A binder for the SUKH-4 immunity protein of Streptomyces has two kinds of chemistry to satisfy at once. The site combines greasy leucine, methionine and tryptophan side chains with a strongly acidic loop and exposed backbone groups. Covering the greasy surface is favorable, but any polar group that loses its water along the way needs a new partner.

The target sequence: MLFELSREEMISSLGEGAIFVAPAGSLGDAPDDSPSAQVLLSVGIPTGAFQPQKRMDSGRFPLVDDKIDLAGYEAPPGCEAWVVFGWIPQTHLALDPKTGKVHGFSENGGLVQDLHTDISSLAYLAFALHRLLKEFDWSDDEENEEDDFERLAESLDGIRAFVEERDPLPFSGNSVWPAVLDDMAAGMWS

The starting design, a 63-residue minibinder: MKRTRKEQIELIKSTAEKVREKRGLSFGEYKKVKMYIAFLAYFQGKNYSEEELIEEVLELLEE

Backbone model:
């Protein structure tokens, strides 16, 4: 598991209702003992930046072939069998069960993204972002607003650096995450 | 049904104003509320109702 995750710490910080755990059998015939499967089925993934695929036919996540029109994408062979398990801004998340890697299908189409080496990387980033926003101490003085955004940007840079040291993918050139963090630093309404 | 980006931004503003009307908010609390609502509504992509967002925000402010 690429990132250390504590279900107890995540629940203590965010509340149990903010942590998604997928039901047993939701990966179908895919291995359930990989690092990604362990996070998805046991440890849980914090919501906030991540939205889970809660609706499942026959207790299984949908496949890419069932949920995503591939005509608009440059996608690897075999992606049709990837498991759609959730969503981040403007991007559907799919797990390749053979590699444990998390891929992104932008709502705008194009090149399929390589977002995370495994789901522990996604879960840590989702946790860190949610915790930051719950805990961030905004000044009551309007004249300090630029300083507050600078402090927020510094905190986001710290999260980015910690993640990049462990997983090269989320802040690579083929990822939505740099734009997402830029939106957070800019106030998320433009 | 997913909202457009513009619709999500308007929901964020409306929710923050309604929380301000119900409880009052310092400047810092107002900034926190807007950023947290944006996180829940925009980044998550979940279709929160305005009532759900108000409730989440009021809970956040109690912590």
């Amino acid at each position: 598991m690429l990132f250390e995750l504590s279900r107890e710490e995540m629940i203590s910080s965010l509340g149990e209702g903010a942590i998604f755990v997928a039901p047993a059998g939701s990966l179908g015939d895919a291995p359930d003992d990989s690092p990604s499967a362990q996070v998805l089925l046991s440890v849980g993934i914090p919501t906030g930046a991540f939205q889970p695929q809660k609706r499942m036919d026959s207790g299984r996540f949908p496949l890419v072939d069932d949920k995503i029109d591939l005509a608009g994408y440059e996608a690897p062979p075999g992606c049709e069998a990837w498991v759609v398990f959730g969503w981040i801004p403007q991007t559907h998340l799919a797990l390749d069960p053979k590699t444990g890697k998390v891929h992104g299908f932008s709502e705008n189409g194009g090149l399929v993204q390589d977002l995370h080496t495994d789901i522990s990387s996604l879960a840590y980033l989702a946790f860190a972002l949610h915790r930051l926003l719950k805990e961030f101490d905004w000044s009551d003085d309007e004249e300090n607003e630029e300083d507050d955004f600078e402090r927020l940007a510094e905190s986001l840079d710290g999260i980015r650096a910690f993640v990049e040291e462990r997983d090269p993918l989320p802040f690579s050139g083929n990822s939505v995450w740099p734009a997402v963090l830029d939106d957070m630093a800019a106030g998320m309404w433009s | 049904m997913k909202r457009t980006r513009k619709e999500q931004i308007e929901l964020i503003k409306s929710t923050a104003e309604k929380v301000r009307e119900k409880r009052g908010l310092s400047f810092g609390e107002y900034k926190k509320v807007k950023m947290y609502i944006a996180f829940l509504a925009y980044f998550q992509g979940k279709n929160y109702s305005e009532e759900e967002l108000i409730e989440e925000v009021l809970e956040l402010l109690e912590e």

Nothing here comes from a lab: the structures are predicted, and each effect is judged by a computed assessment of the interface. Every variant is made from the best design so far, the baseline, and compared with it.

Binder Phe27, at the start of the second helix, rests against Asp140, Asp141 and Glu142 in the target's acidic loop. Does Phe27Tyr reduce the binder's predicted affinity?

Result: No, it raises it, and Tyr27 joins the baseline. The ring still lies against target Asp140 and Glu142, and the residue gains a hydrogen bond to Glu145. A ring tipped with a hydrogen-bond donor probably suits these carboxylates better than a plain one.

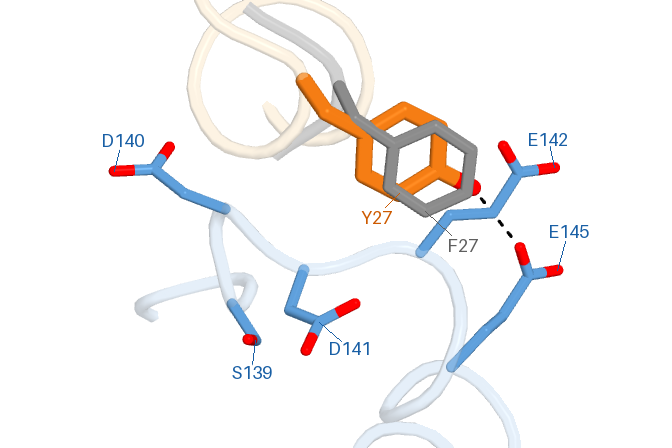
Phe27Tyr, with the old side chain in gray, the new one in orange, and target residues including Asp140, Glu142 and Glu145 in blue. Dashes in these pictures mark polar contacts in a single prediction; the discussion ignores those that don't recur across predictions.

Binder Lys32, in the same helix, hydrogen-bonds to the backbone of target Lys134 and leans on Trp138. Might Lys32Asn be expected to bind more poorly?

Result: Yes, much poorer binding is expected, and the complex can no longer be modelled reliably. Asparagine is probably too short to both reach that backbone and cover the tryptophan.

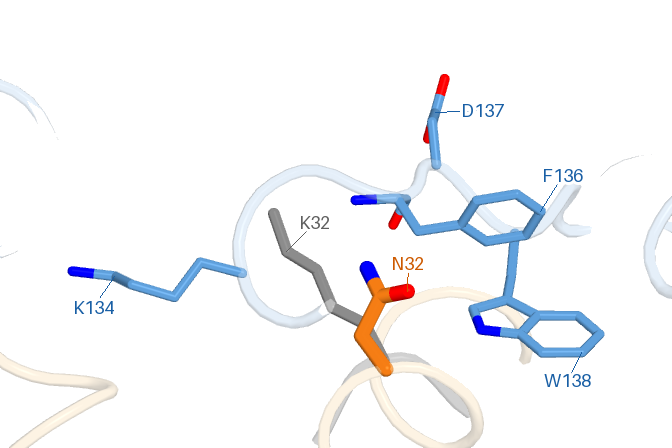
Lys32Asn beside target Lys134, Asp137 and Trp138.

Near the far end of that helix, binder Gln44 touches target Gly48. Is Gln44Val worth synthesizing if the goal is tighter binding?

Result: No, it is predicted to bind worse. Valine touches both Gly48 and Gln51 of the target, but a short, nonpolar side chain may be a poor partner for this loop's polar backbone.

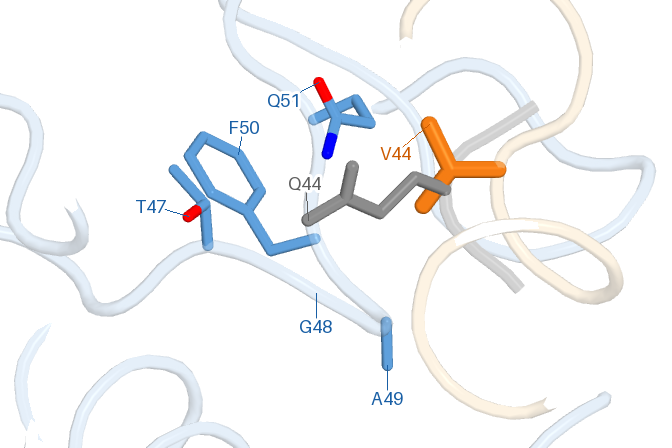
Gln44Val against the target loop from Thr47 to Gln51.

In the middle of the second helix, binder Tyr36 lies across target His130, Leu133 and Lys134, with a hydrogen bond to the histidine. Is Tyr36Gln predicted to be better, worse or a tie?

Result: Worse, by a wide margin, with no convincing bound arrangement. Glutamine can form hydrogen bonds, but it probably cannot replace a broad ring that holds a hydroxyl in a particular place.

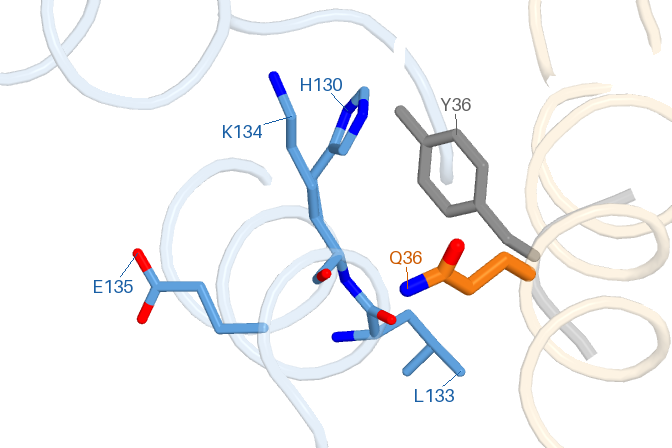
Tyr36Gln, overlaid on the earlier design's pose, near target His130, Leu133 and Lys134.

One turn along, binder Phe39 nestles among target Gly48, Leu129, His130, Leu133 and Met184. Does Phe39Ile sacrifice binding strength?

Result: Yes, a great deal of predicted strength is lost, and the binder's placement becomes uncertain. Isoleucine is also hydrophobic, so this pocket seems to need the size and flat shape of the ring.

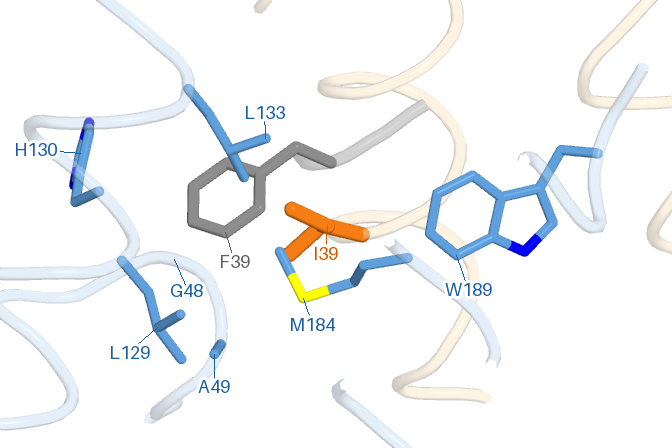
Phe39Ile among target Leu129, His130, Leu133 and Met184.

Binder Lys46 sits in the loop after the second helix and makes no consistent contact with the target. Does Lys46Leu reduce affinity?

Result: No, predicted affinity stays about the same, and the baseline keeps lysine. Leucine finds no lasting partner either, which may explain the tie. Binder Met35 picks up contacts with target Trp189 and Ser190, without evident benefit.

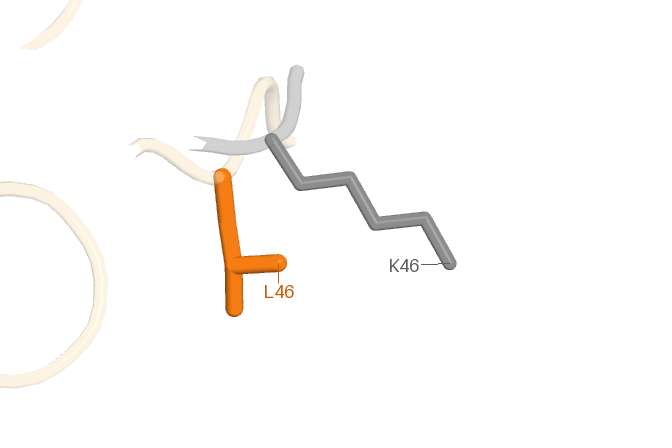
Lys46Leu, with the old binder overlaid on the new pose and no target residue close enough to draw.

Back on the second helix, binder Tyr42 rests on target Trp189 in the current baseline. Should we expect Tyr42Gln to bind more poorly?

Result: Yes, poorer binding is expected. Glutamine only grazes the tryptophan, and binder Phe43 loses contact with target Met184. New contacts elsewhere, including a salt bridge from binder Lys32 to target Asp137, apparently cannot make up for the missing tyrosine.

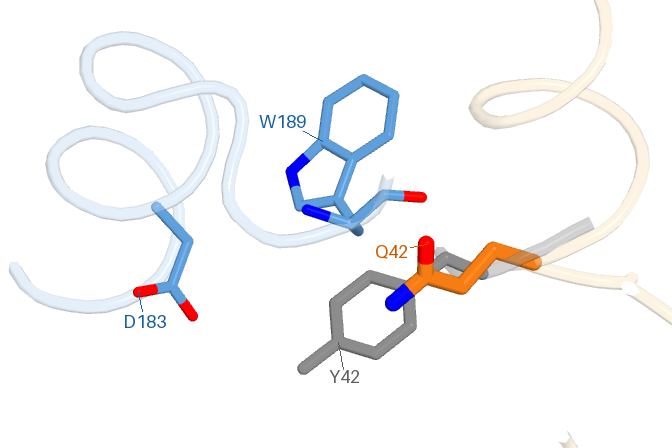
Tyr42Gln beside target Asp183 and Trp189.

Binder Gly28, near the start of the second helix, hydrogen-bonds through its backbone to target Asp140. Is Gly28Gln worth making for tighter binding?

Result: No, it is predicted to bind far worse, and no trustworthy complex emerges. Glycine probably lets the acidic loop approach the helix backbone, leaving little room for a side chain.

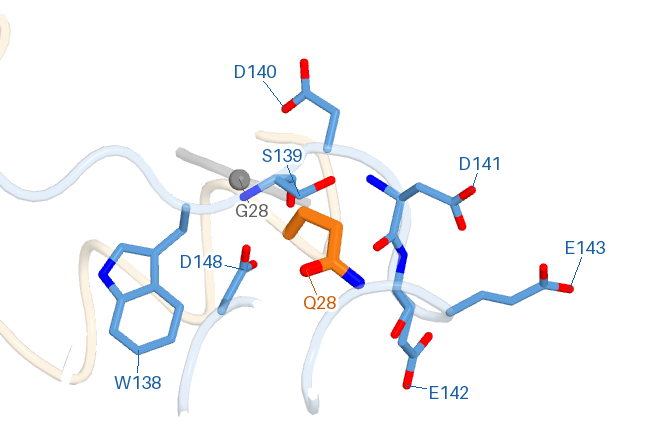
Gly28Gln, overlaid on the earlier design's pose, by target Trp138 through Glu143 and Asp148.

Binder Tyr36 still covers target His130, Leu133 and Lys134, and Tyr36Phe removes only the hydroxyl that bonds to the histidine. Is the prediction better, worse or a tie?

Result: Much worse, with no dependable placement of the binder. Since neither glutamine nor phenylalanine can stand in, the position appears to need ring and hydroxyl together.

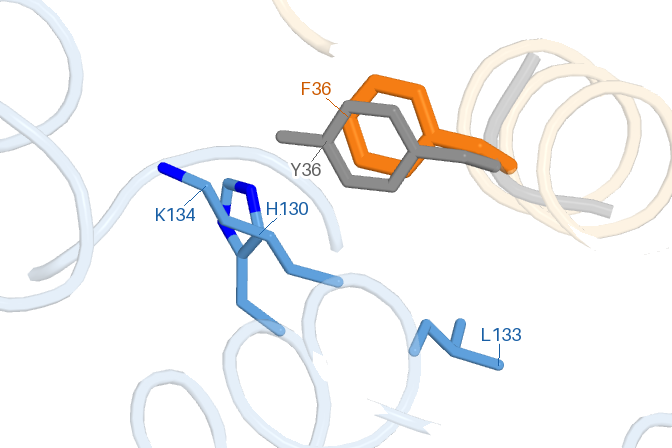
Tyr36Phe next to target His130, Leu133 and Lys134.

Binder Leu40, also in the second helix, only brushes target His130. Does Leu40Glu cost binding strength?

Result: Yes, predicted strength falls sharply. Glutamate makes no regular target contact, and binder Tyr36 loses its contact with target Leu133. The leucine may support the binder's own packing, which a charge would disturb.

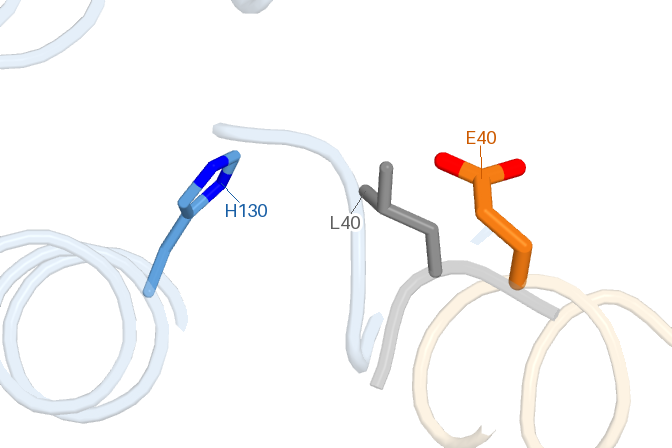
Leu40Glu near target His130.

On the third helix, binder Leu60 makes glancing contact with target Lys134. Does Leu60Asp reduce affinity?

Result: Yes, it greatly reduces predicted affinity. Despite its opposite charge, aspartate only skims the lysine. Binder Tyr27 gains contact with target Asp141, but binder Tyr36 again parts from target Leu133. Aspartate is a poor helix former and may unsettle the packing behind the binding face.

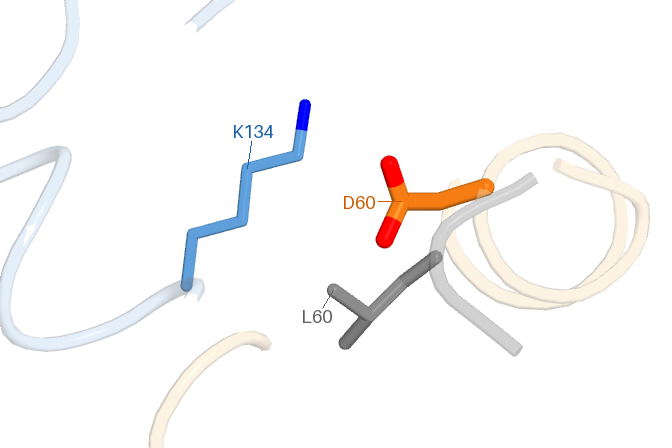
Leu60Asp near target Lys134.

Binder Lys34, on the second helix, just reaches Ser190, the target's last residue. Might Lys34Tyr be expected to bind more poorly?

Result: No, predicted binding is similar, and Lys34 stays. The ring makes fuller contact with the serine, but covering this chain end seems to add little.

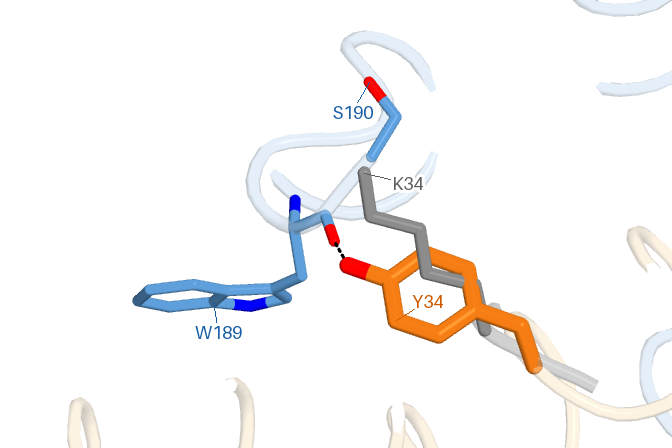
Lys34Tyr beside target Trp189 and Ser190.

Late in the second helix, binder Phe43 sits against target Pro89, Val180, Met184 and Trp189. Is Phe43Trp worth synthesizing for a tighter grip?

Result: No, it is expected to bind worse. Tryptophan keeps the first three contacts and trades target Trp189 for Asp183 and Met188. The larger ring may fit this hydrophobic hollow less comfortably, though the contacts alone do not show why.

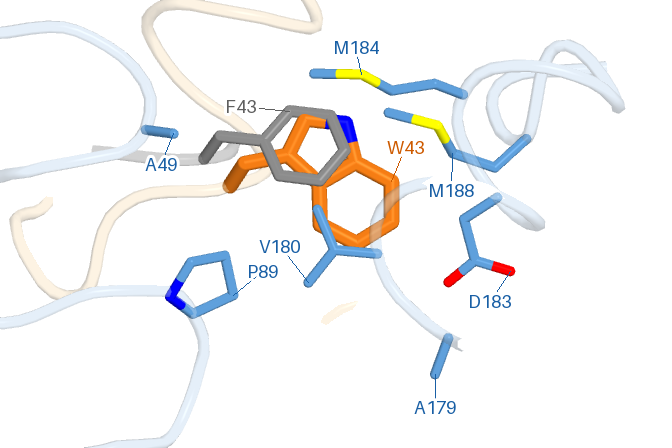
Phe43Trp among target Pro89, Val180, Asp183, Met184 and Met188.

Binder Met35, midway along the second helix, touches target Trp138, Phe149 and Trp189. Does Met35Ser come out better, worse or tied?

Result: Better in the prediction, so Ser35 enters the baseline. Serine keeps only the Trp138 contact. Elsewhere, binder Lys32 gains a salt bridge to target Asp137, and binder Tyr27 and Tyr42 meet target Asp141 and Asp183 respectively, while binder Glu63 loses its salt bridge to target Lys134. A smaller side chain may let the whole helix settle more snugly.

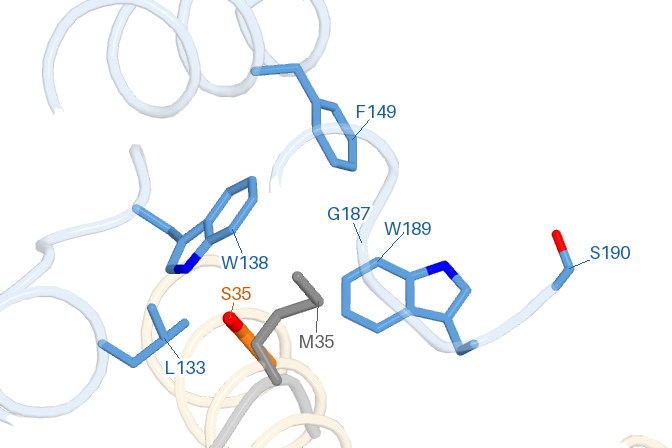
Met35Ser among target Trp138, Phe149 and Trp189.

In this baseline, binder Gln44 hydrogen-bonds to the backbone of target Thr47 and Gly48. Does Gln44Gly sacrifice binding strength?

Result: Yes, the predicted loss is large, and the binding arrangement becomes unclear. Glycine, like valine, has no side-chain amide to offer this loop, and its flexibility may also loosen the helix end.

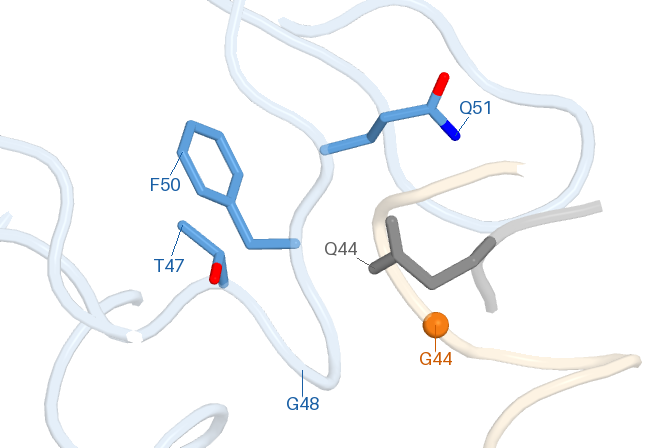
Gln44Gly, overlaid on the earlier design's pose, near target Thr47, Gly48, Phe50 and Gln51.

Binder Thr15 lies in the first helix, with no persistent target contact. Does Thr15Ala reduce affinity?

Result: No, predicted affinity rises, and Ala15 is carried forward. Alanine has no steady partner on the target either, but hydrogen bonds appear elsewhere: binder Arg5 to the backbone of target Ser190, binder Ser35 to target Trp138, and the backbone of binder Phe43 to target Gln51. The effect is probably indirect, perhaps because alanine favors a helix more than threonine does.

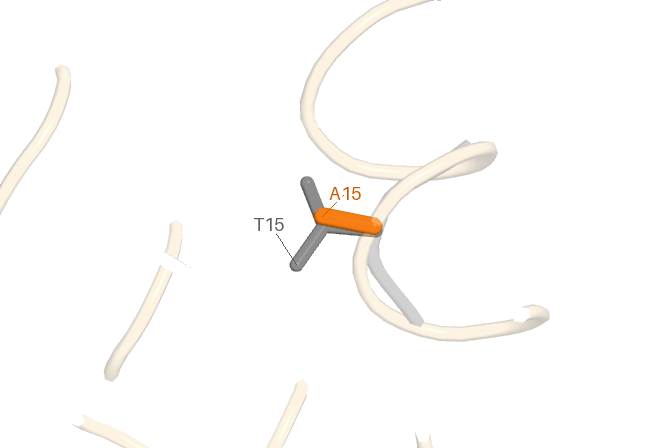
Thr15Ala, with no target residue close enough to draw.

Binder Tyr42 now lies against target Pro89, Asp183 and Met188, and hydrogen-bonds to the aspartate. Might Tyr42Phe be expected to bind more poorly?

Result: Yes, far poorer binding is expected, and no reliable complex is found. Losing the hydroxyl probably leaves a carboxylate beside a ring that cannot bond to it. Together with Tyr42Gln, this suggests that both parts of the tyrosine matter.

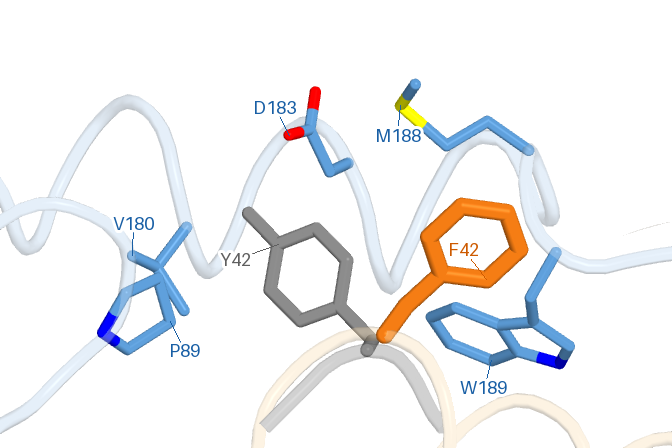
Tyr42Phe near target Pro89, Asp183 and Met188.

The best design carries Phe27Tyr, Met35Ser and Thr15Ala. It is predicted to bind far better than the starting design, and its interface is modelled with confidence.

Its sequence: MKRTRKEQIELIKSAAEKVREKRGLSYGEYKKVKSYIAFLAYFQGKNYSEEELIEEVLELLEE

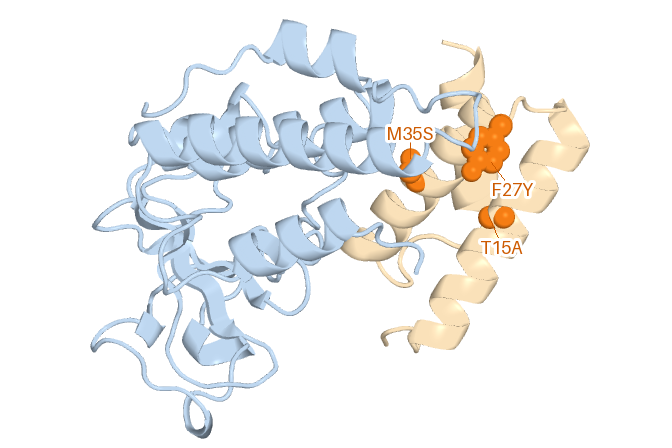
The final complex, with the target in pale blue, the binder in pale orange and the side chains changed by Thr15Ala, Phe27Tyr and Met35Ser as orange spheres.

Against this target, the predictions favor an interface carried by the binder's second helix. Binder Phe39 and Phe43 fill the hydrophobic surface around target Leu129, Leu133, Val180 and Met184. Tyrosine is preferred where a ring meets a polar partner, with binder positions 27, 36 and 42 bonding to target Glu145, His130 and Asp183 respectively. Long polar side chains, binder Lys32 and Gln44, reach the target's backbone. Small residues suit three other binder positions: glycine at 28 beside the acidic loop, serine at 35 against target Trp138, and alanine at 15 in the first helix.

The predictions argue against removing those hydroxyls, shortening binder Lys32 or Gln44, crowding position 28, dropping the ring at 39 or enlarging it at 43. They also disfavor acidic replacements for binder Leu40 and Leu60, even though these leucines sit at the margin of the interface. The greasier side chains tried at binder positions 34 and 46 bring no predicted gain, so the better bet is a close match of shape and hydrogen bonds along the main binding face.